The target is 7,8-dihydroneopterin aldolase from Brockia lithotrophica.

Target sequence: MDGRLDRFSGPGEGDAILLRGLLFYAHHGVRSEERVLGQRFRVDVELFLSLREAGKSDRLRDTLDYGEVYAVIAEVVERTQARLLEKIADTIALSVLRRFPKVEGLVVVLEKLSPPIPGAMESVGVRIVRTRQDFASELADSAASALPVAPSGDEIVPSEPLGRS

Starting nanobody, numbered sequentially along the chain: QVQLVETGGGLVQAGGSLRLSCVASGGTFLLVEMGWFRQAPGKERDFVAGIKLVLETIYYQDSVKGRFTISRDNAKNTVYLQMNSLKPEDTAVYYCKAGYYSLSGPIQREDVWGRGTLVTVSS

Folding the sequences together gives this model.
Amino acid sequence: MDGRLDRFSGPGEGDAILLRGLLFYAHHGVRSEERVLGQRFRVDVELFLSLREAGKSDRLRDTLDYGEVYAVIAEVVERTQARLLEKIADTIALSVLRRFPKVEGLVVVLEKLSPPIPGAMESVGVRIVRTRQDFASELADSAASALPVAPSGDEIVPSEPLGRS
Amino acid sequence: QVQLVETGGGLVQAGGSLRLSCVASGGTFLLVEMGWFRQAPGKERDFVAGIKLVLETIYYQDSVKGRFTISRDNAKNTVYLQMNSLKPEDTAVYYCKAGYYSLSGPIQREDVWGRGTLVTVSS
């Protein structure tokens, strides 16, 4: 099935901006060592948008500022905490689509570089593909759900109050 | 380096309203959080309200829910705190705090405080 690729078949279809090998330290996971000690995560994204205008004009404003894309991804990965990689990858995709209207869709690859799994491996991860249609309700709703705050750093919004006993 | 300027403080009678503004400026940056804190004399600085701009979530301290509203104007890098039904215990210096990524040079997460603006609520 290539229904998603049909939207990208034509001049400029399939064009993408690549951010590869983004490294972060974060505390996502279900196991206590992951949530307390954290580990390194790697993110790769492919952002689908036409690059034809930028290729003709040589103007920076006709493409995306990859520094802004990096910052959006970093905010999600480093400043939230989730149990599942799928949730973080989905949040990255939604946040990028919200911030960068020119992006029609994206691929997100998110990997744990030190998974708590016995045996030799380099990583475990998820690869997702998302379009604006996948988030139609969320993109219409400006108050979408947030992940819990990460346990580190000086967050402006405080952590939940100490638990009621 | 990003600078924050708060405005809108002043003296108001109990039950009144004030609107605080916080404007971020200076260089090339992406704001990712903004919020308000307050410090009454002899007390520690307490969180009041905040917004996570990438995640689009808003948070309030319990004592101000329903009375205070935080909002933003992304075109002006500005966050507002509308304070209604003010009480004498709301008297404090109100500080804006922002989290941002500097986009000049290495991309780094930074935090910055404003100078504060005094709010006095008289009985």

All structures and effects on binding here are computed rather than measured, and reflect how a structure prediction model judges the interface.

The first variant makes D111→A in CDR3 of the starting nanobody, which serves as the template. Binder D111 sits near the like-charged D154 of the target. Note that this edit is expected to weaken the complex greatly. The model can no longer place the binder reliably, so the template stays. Removing a repulsion ought to help, and the contacts don't explain why it hurts.

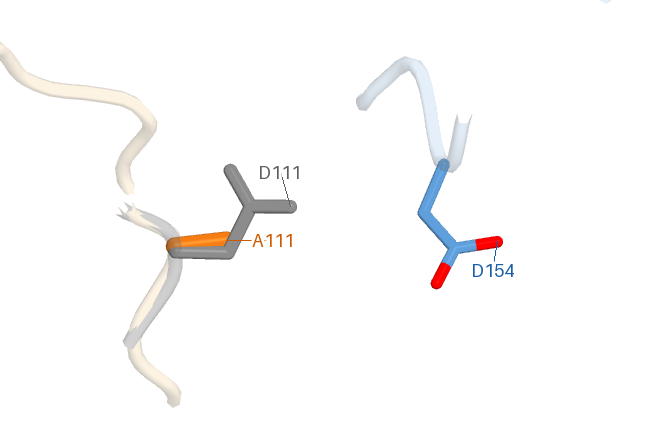
D111→A overlaid on the template pose near target D154, with the old side chain gray, the new one orange and target residues blue. In every panel, a dashed line is a polar contact in that particular model; the text goes by what most predictions agree on, which may be fewer bonds.

Also in CDR3, R109→K changes an arginine that forms a salt bridge with target E75 and rests against target R79 despite their shared charge. Our model estimates that the edit sharply diminishes binding, and no dependable pose emerges. Lysine keeps the charge, so the site probably needs more than that: perhaps arginine's reach, or its flat guanidinium group, which can stack on another arginine.

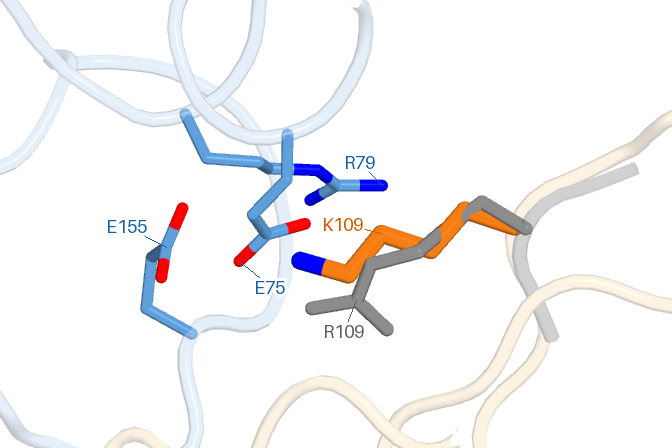
R109→K overlaid on the template pose, with target E75, R79 and E155.

Consider E33→Y in CDR1, where the glutamate lies near target E75, touches target I156 and hydrogen bonds to that residue's backbone. The edit is predicted to worsen binding greatly, and the binder's position becomes uncertain. Tyrosine removes a like-charge pairing, but a bulky ring may be unable to preserve the fit against I156.

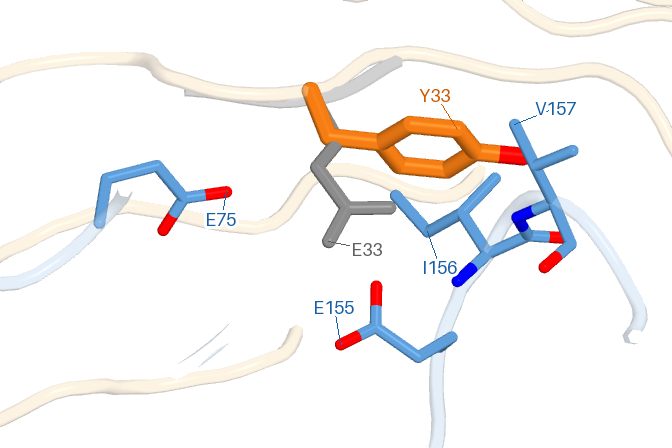
E33→Y superimposed on the template pose, with target E75, E155, I156 and V157.

L103→R replaces a CDR3 leucine that lies against target G67 and E68. The predicted binding verdict is about steady. The arginine trades that packing for a salt bridge with target D65. Elsewhere, binder L30 picks up target E68 while binder Y101 loses target A74. The gains and losses plausibly cancel, and the template keeps its leucine.

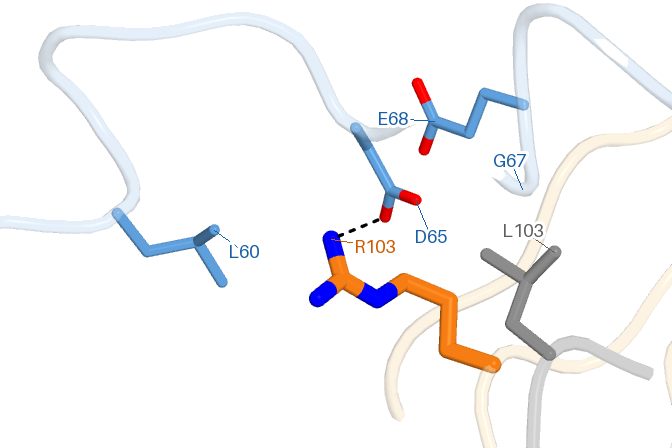
L103→R with target L60, D65, G67 and E68.

I107→Y puts an aromatic ring in CDR3 where isoleucine nestles against target G67 and Y70. This is expected to weaken the complex, and it is not kept. The pose shifts, and the tyrosine holds G67 but loses Y70. Binder E33 gains a salt bridge with target R79, while binder F47 and Y101 lose target P158 and A74, respectively. The ring seems to fit poorly enough to displace other parts of the interface.

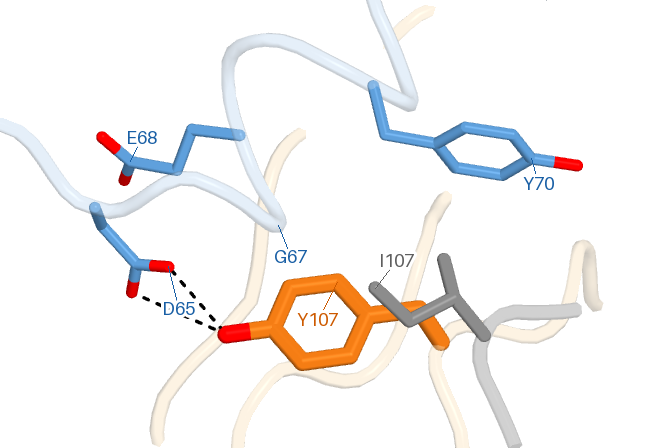
I107→Y with target D65, G67, E68 and Y70.

Over in CDR2, T57→M lengthens a residue that touches target A146. The model estimates a large drop in binding and finds no convincing arrangement of the two chains. Methionine is nonpolar and lacks threonine's hydroxyl, so lost polarity is one possible cause, although the A146 contact alone doesn't show that.

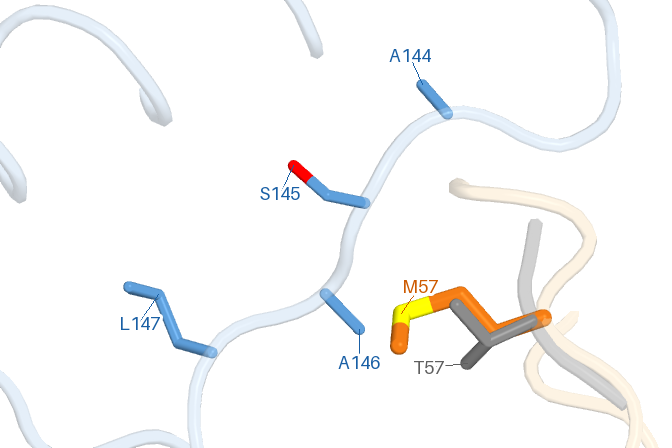
T57→M overlaid on the template pose, with target A144, S145, A146 and L147.

Now take T57→V, which keeps the branched shape of the threonine next to target A146 and swaps its hydroxyl for a methyl. Predicted binding is far worse, again without a trustworthy pose. Since valine is nearly the same size as threonine, this points toward polarity more than crowding.

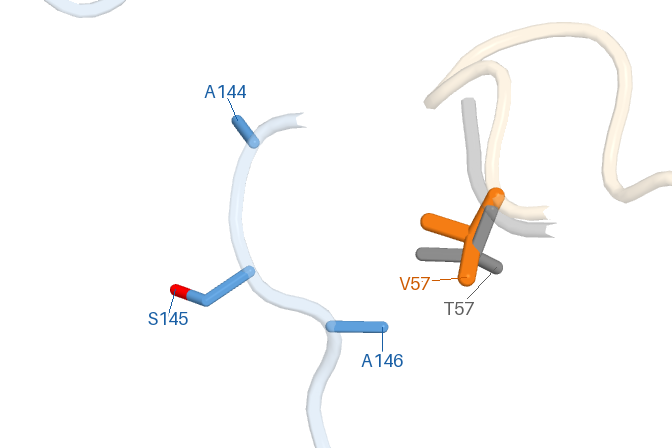
T57→V superimposed on the template pose, with target A144, S145 and A146.

M34→F changes a CDR1 residue that only grazes target I156. The computed verdict on binding is essentially unchanged, so methionine stays. Phenylalanine makes an equally marginal contact with target V157. This position usually points into the nanobody core, which may be why one hydrophobic residue can stand in for another with little effect at the interface.

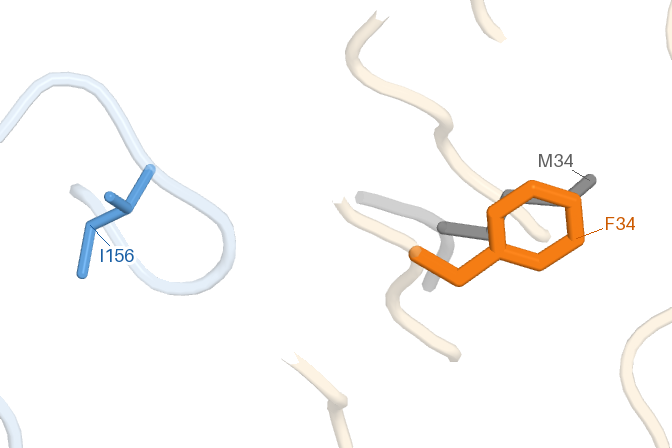
M34→F with target I156.

E33→H returns to the binder glutamate that sits near target E75 and hydrogen bonds to the backbone of target I156. Expect a much weaker complex from this edit. The model cannot settle on a binding mode. Histidine is smaller than tyrosine and can also hydrogen bond, so this template may depend on glutamate's flexible chain or its carboxylate, which neither ring supplies.

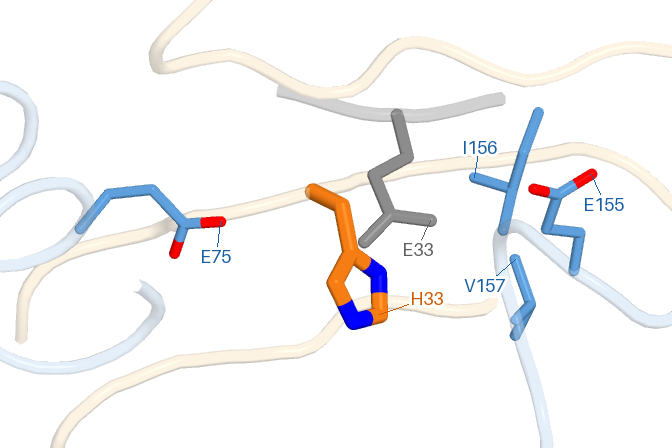
E33→H with target E75, E155, I156 and V157.

L103→A trims the CDR3 leucine covering target G67 and E68 down to a methyl group. By the model's estimate, this diminishes binding, and the pose is too uncertain to assign new contacts. With arginine tolerated and alanine penalized, the position seems to need a side chain long enough to reach the target, whether by packing or by pairing charges.

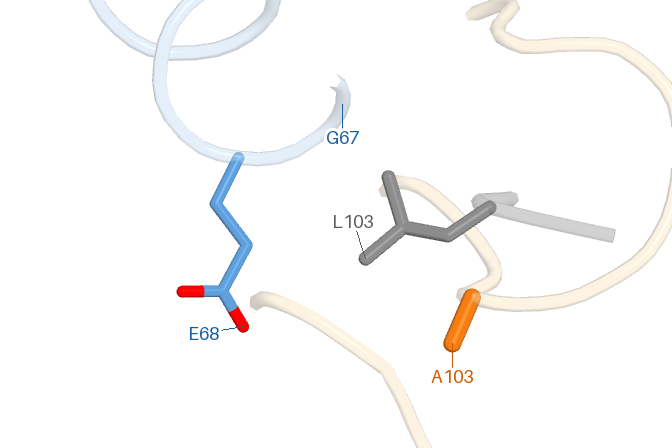
L103→A with target G67 and E68.

Consider Y101→N in CDR3, where the tyrosine lies across target A71 and A74 and hydrogen bonds to the backbone of target E75. Modelled binding becomes far worse, with no well-defined complex. Asparagine can hydrogen bond too, but it is probably too short to do so here, and it has no broad ring to cover the small alanines of this helix.

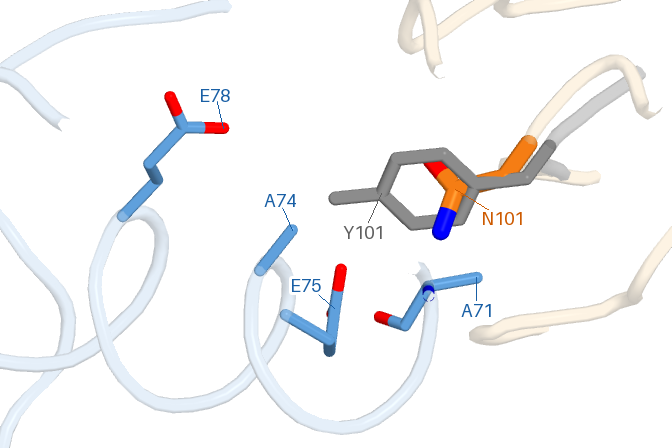
Y101→N overlaid on the template pose, with target A71, A74, E75 and E78.

T57→I places a larger branched side chain at the CDR2 contact with target A146. The verdict for predicted binding is much worse, and the binder has no reliable placement. Methionine, valine and isoleucine differ in shape yet fare alike, which suggests that their shared hydrophobic character is the problem.

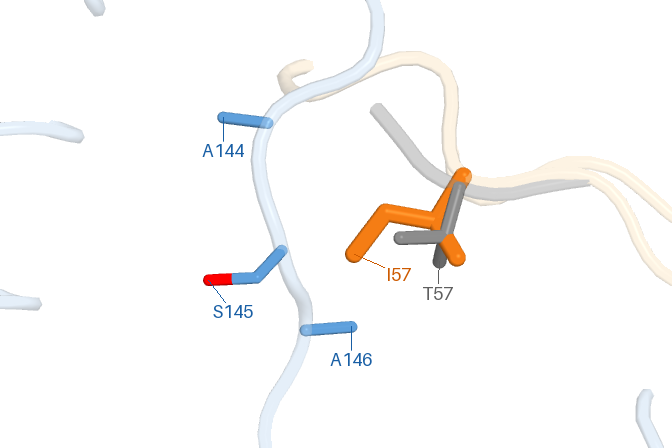
T57→I superimposed on the template pose, with target A144, S145 and A146.

I107→L moves the branch point of the CDR3 side chain that contacts target G67 and Y70. Note that the complex is expected to weaken greatly, with no credible pose left to inspect. Size and hydrophobicity hardly change, so shape is the likely issue. Isoleucine branches next to the backbone, unlike leucine or tyrosine, and may both brace the loop and suit the shallow surface over the glycine.

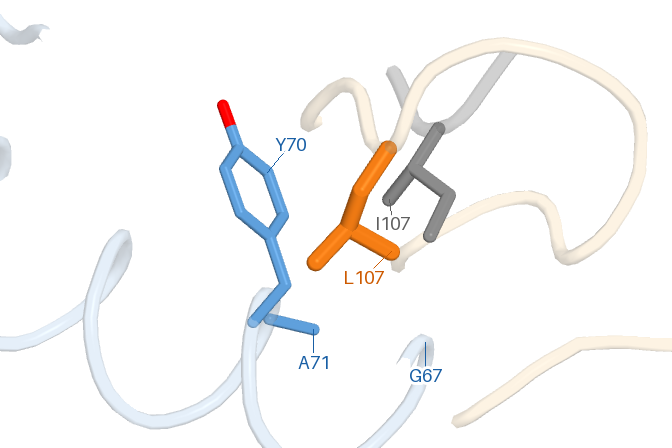
I107→L overlaid on the template pose, with target G67, Y70 and A71.

With the starting nanobody still the template, D111→E adds a methylene to the CDR3 acid near target D154. Our model estimates that this boosts binding, and the variant becomes the template. The pose shifts, E111 has no consistent target contact, and binder F47 loses target P158. The longer side chain may ease the repulsion from D154 while preserving something that alanine could not in the starting design, perhaps the loop's conformation.

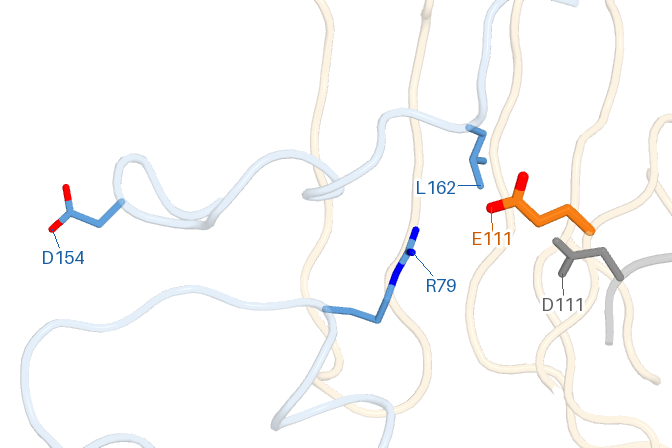
D111→E with target R79, D154 and L162.

Now consider T57→E in CDR2, where the threonine has no persistent target contact in the shifted pose. The edit is predicted to improve binding, and it joins E111 in the template. The glutamate finds no steady partner either, though binder F47 regains target P158. Direct contacts at position 57 don't explain the gain. A preference for polar residues fits all the edits here, but the hydrophobic ones were made on a different template.

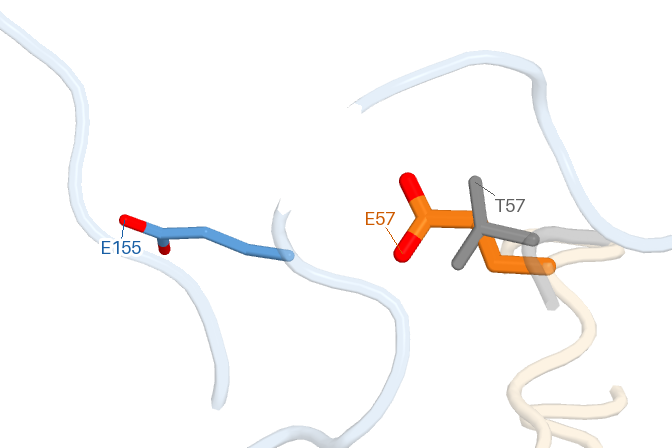
T57→E with target E155.

R109→V puts a short, uncharged residue in place of the CDR3 arginine, which still pairs with target E75 and leans on target R79. The computed binding verdict is far worse, so arginine stays. No clear pose remains. Valine cannot form the salt bridge, and together with the lysine result this suggests that both the charge and the geometry of arginine matter.

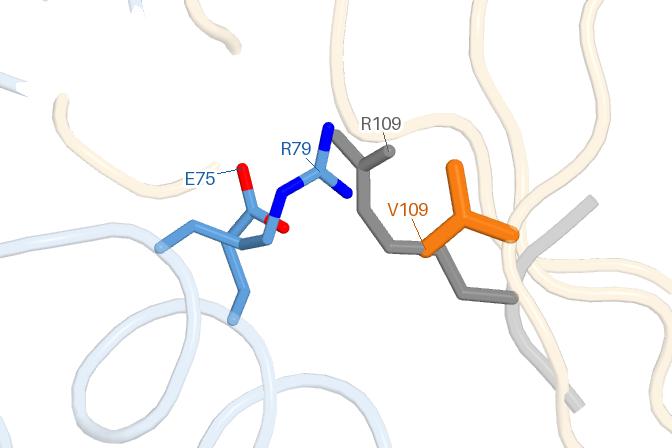
R109→V superimposed on the template pose, with target E75 and R79.

L30→F enlarges a CDR1 leucine that, in the current template, touches target E68 and R99. This edit is expected to strengthen the complex, and it is carried forward. Phenylalanine keeps both contacts and adds target A71 and V72, while the pose shifts and binder F47 loses a contact with target P161. The ring likely covers a hydrophobic patch between the charged residues more fully than leucine does.

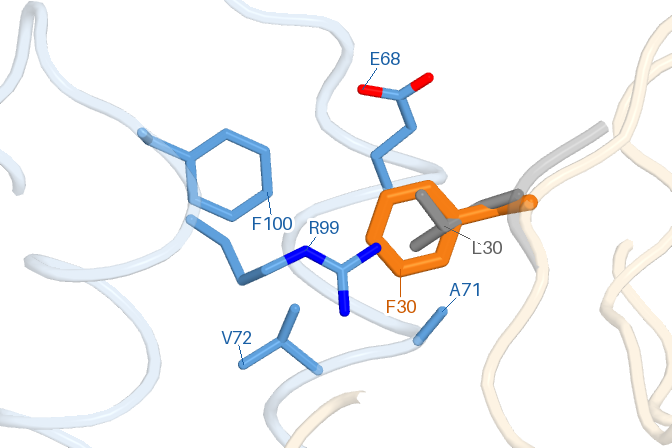
L30→F with target E68, A71, V72, R99 and F100.

E111→A removes the CDR3 carboxylate, which now lies near the like-charged E160 of the target. The model estimates little change in binding, and the template keeps glutamate. Alanine makes no lasting target contact. Relief of the repulsion may offset whatever the acid contributes. Alternatively, since alanine here is so costly in the starting design, the intervening edits may have made the interface less dependent on this position.

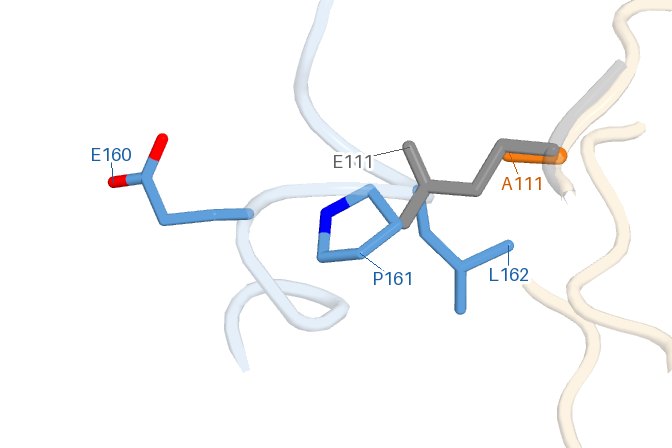
E111→A with target E160, P161 and L162.

The best design overall carries L30→F, T57→E and D111→E. It is predicted to bind far better than the starting nanobody, although confidence in its modelled interface is only moderate.

Final sequence: QVQLVETGGGLVQAGGSLRLSCVASGGTFFLVEMGWFRQAPGKERDFVAGIKLVLEEIYYQDSVKGRFTISRDNAKNTVYLQMNSLKPEDTAVYYCKAGYYSLSGPIQREEVWGRGTLVTVSS

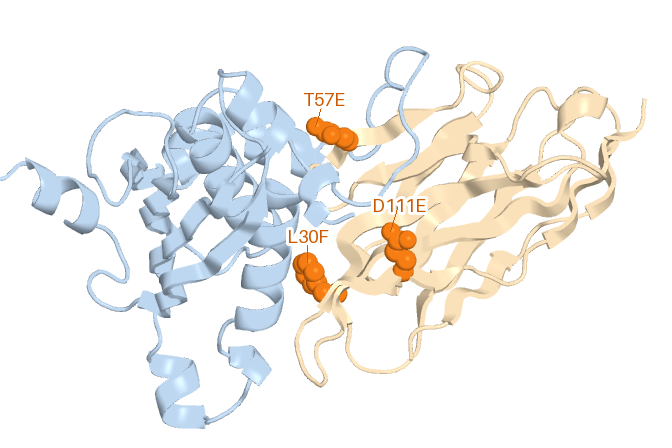
The whole final complex, with the target pale blue, the binder pale orange and the side chains from L30→F, T57→E and D111→E as orange spheres.

The predictions favor a binder that covers the target's helical surface from G67 to R79 and reaches across to R98 and R99. In CDR3, that means tyrosine at 101 over target A71, A74 and E75, isoleucine at 107 against target G67 and Y70, and arginine at 109 paired with target E75. Position 103 needs some length, with leucine or arginine both acceptable. In CDR1, phenylalanine at 30 is favored for the patch formed by target E68, A71, V72 and R99. Binder V32 and V54 add packing around target E75, and binder E56 forms a salt bridge with target R98, though no variant tests these positions.

At the edge of the interface, the predictions favor glutamate at binder 57 and glutamate over aspartate at 111, where alanine is tolerated only in the final background. They argue against hydrophobic residues at 57, tyrosine or histidine in place of E33, and shortened side chains at 101 or 103. Even conservative swaps deserve caution, since lysine at 109 and leucine at 107 each carry a large predicted cost in binding.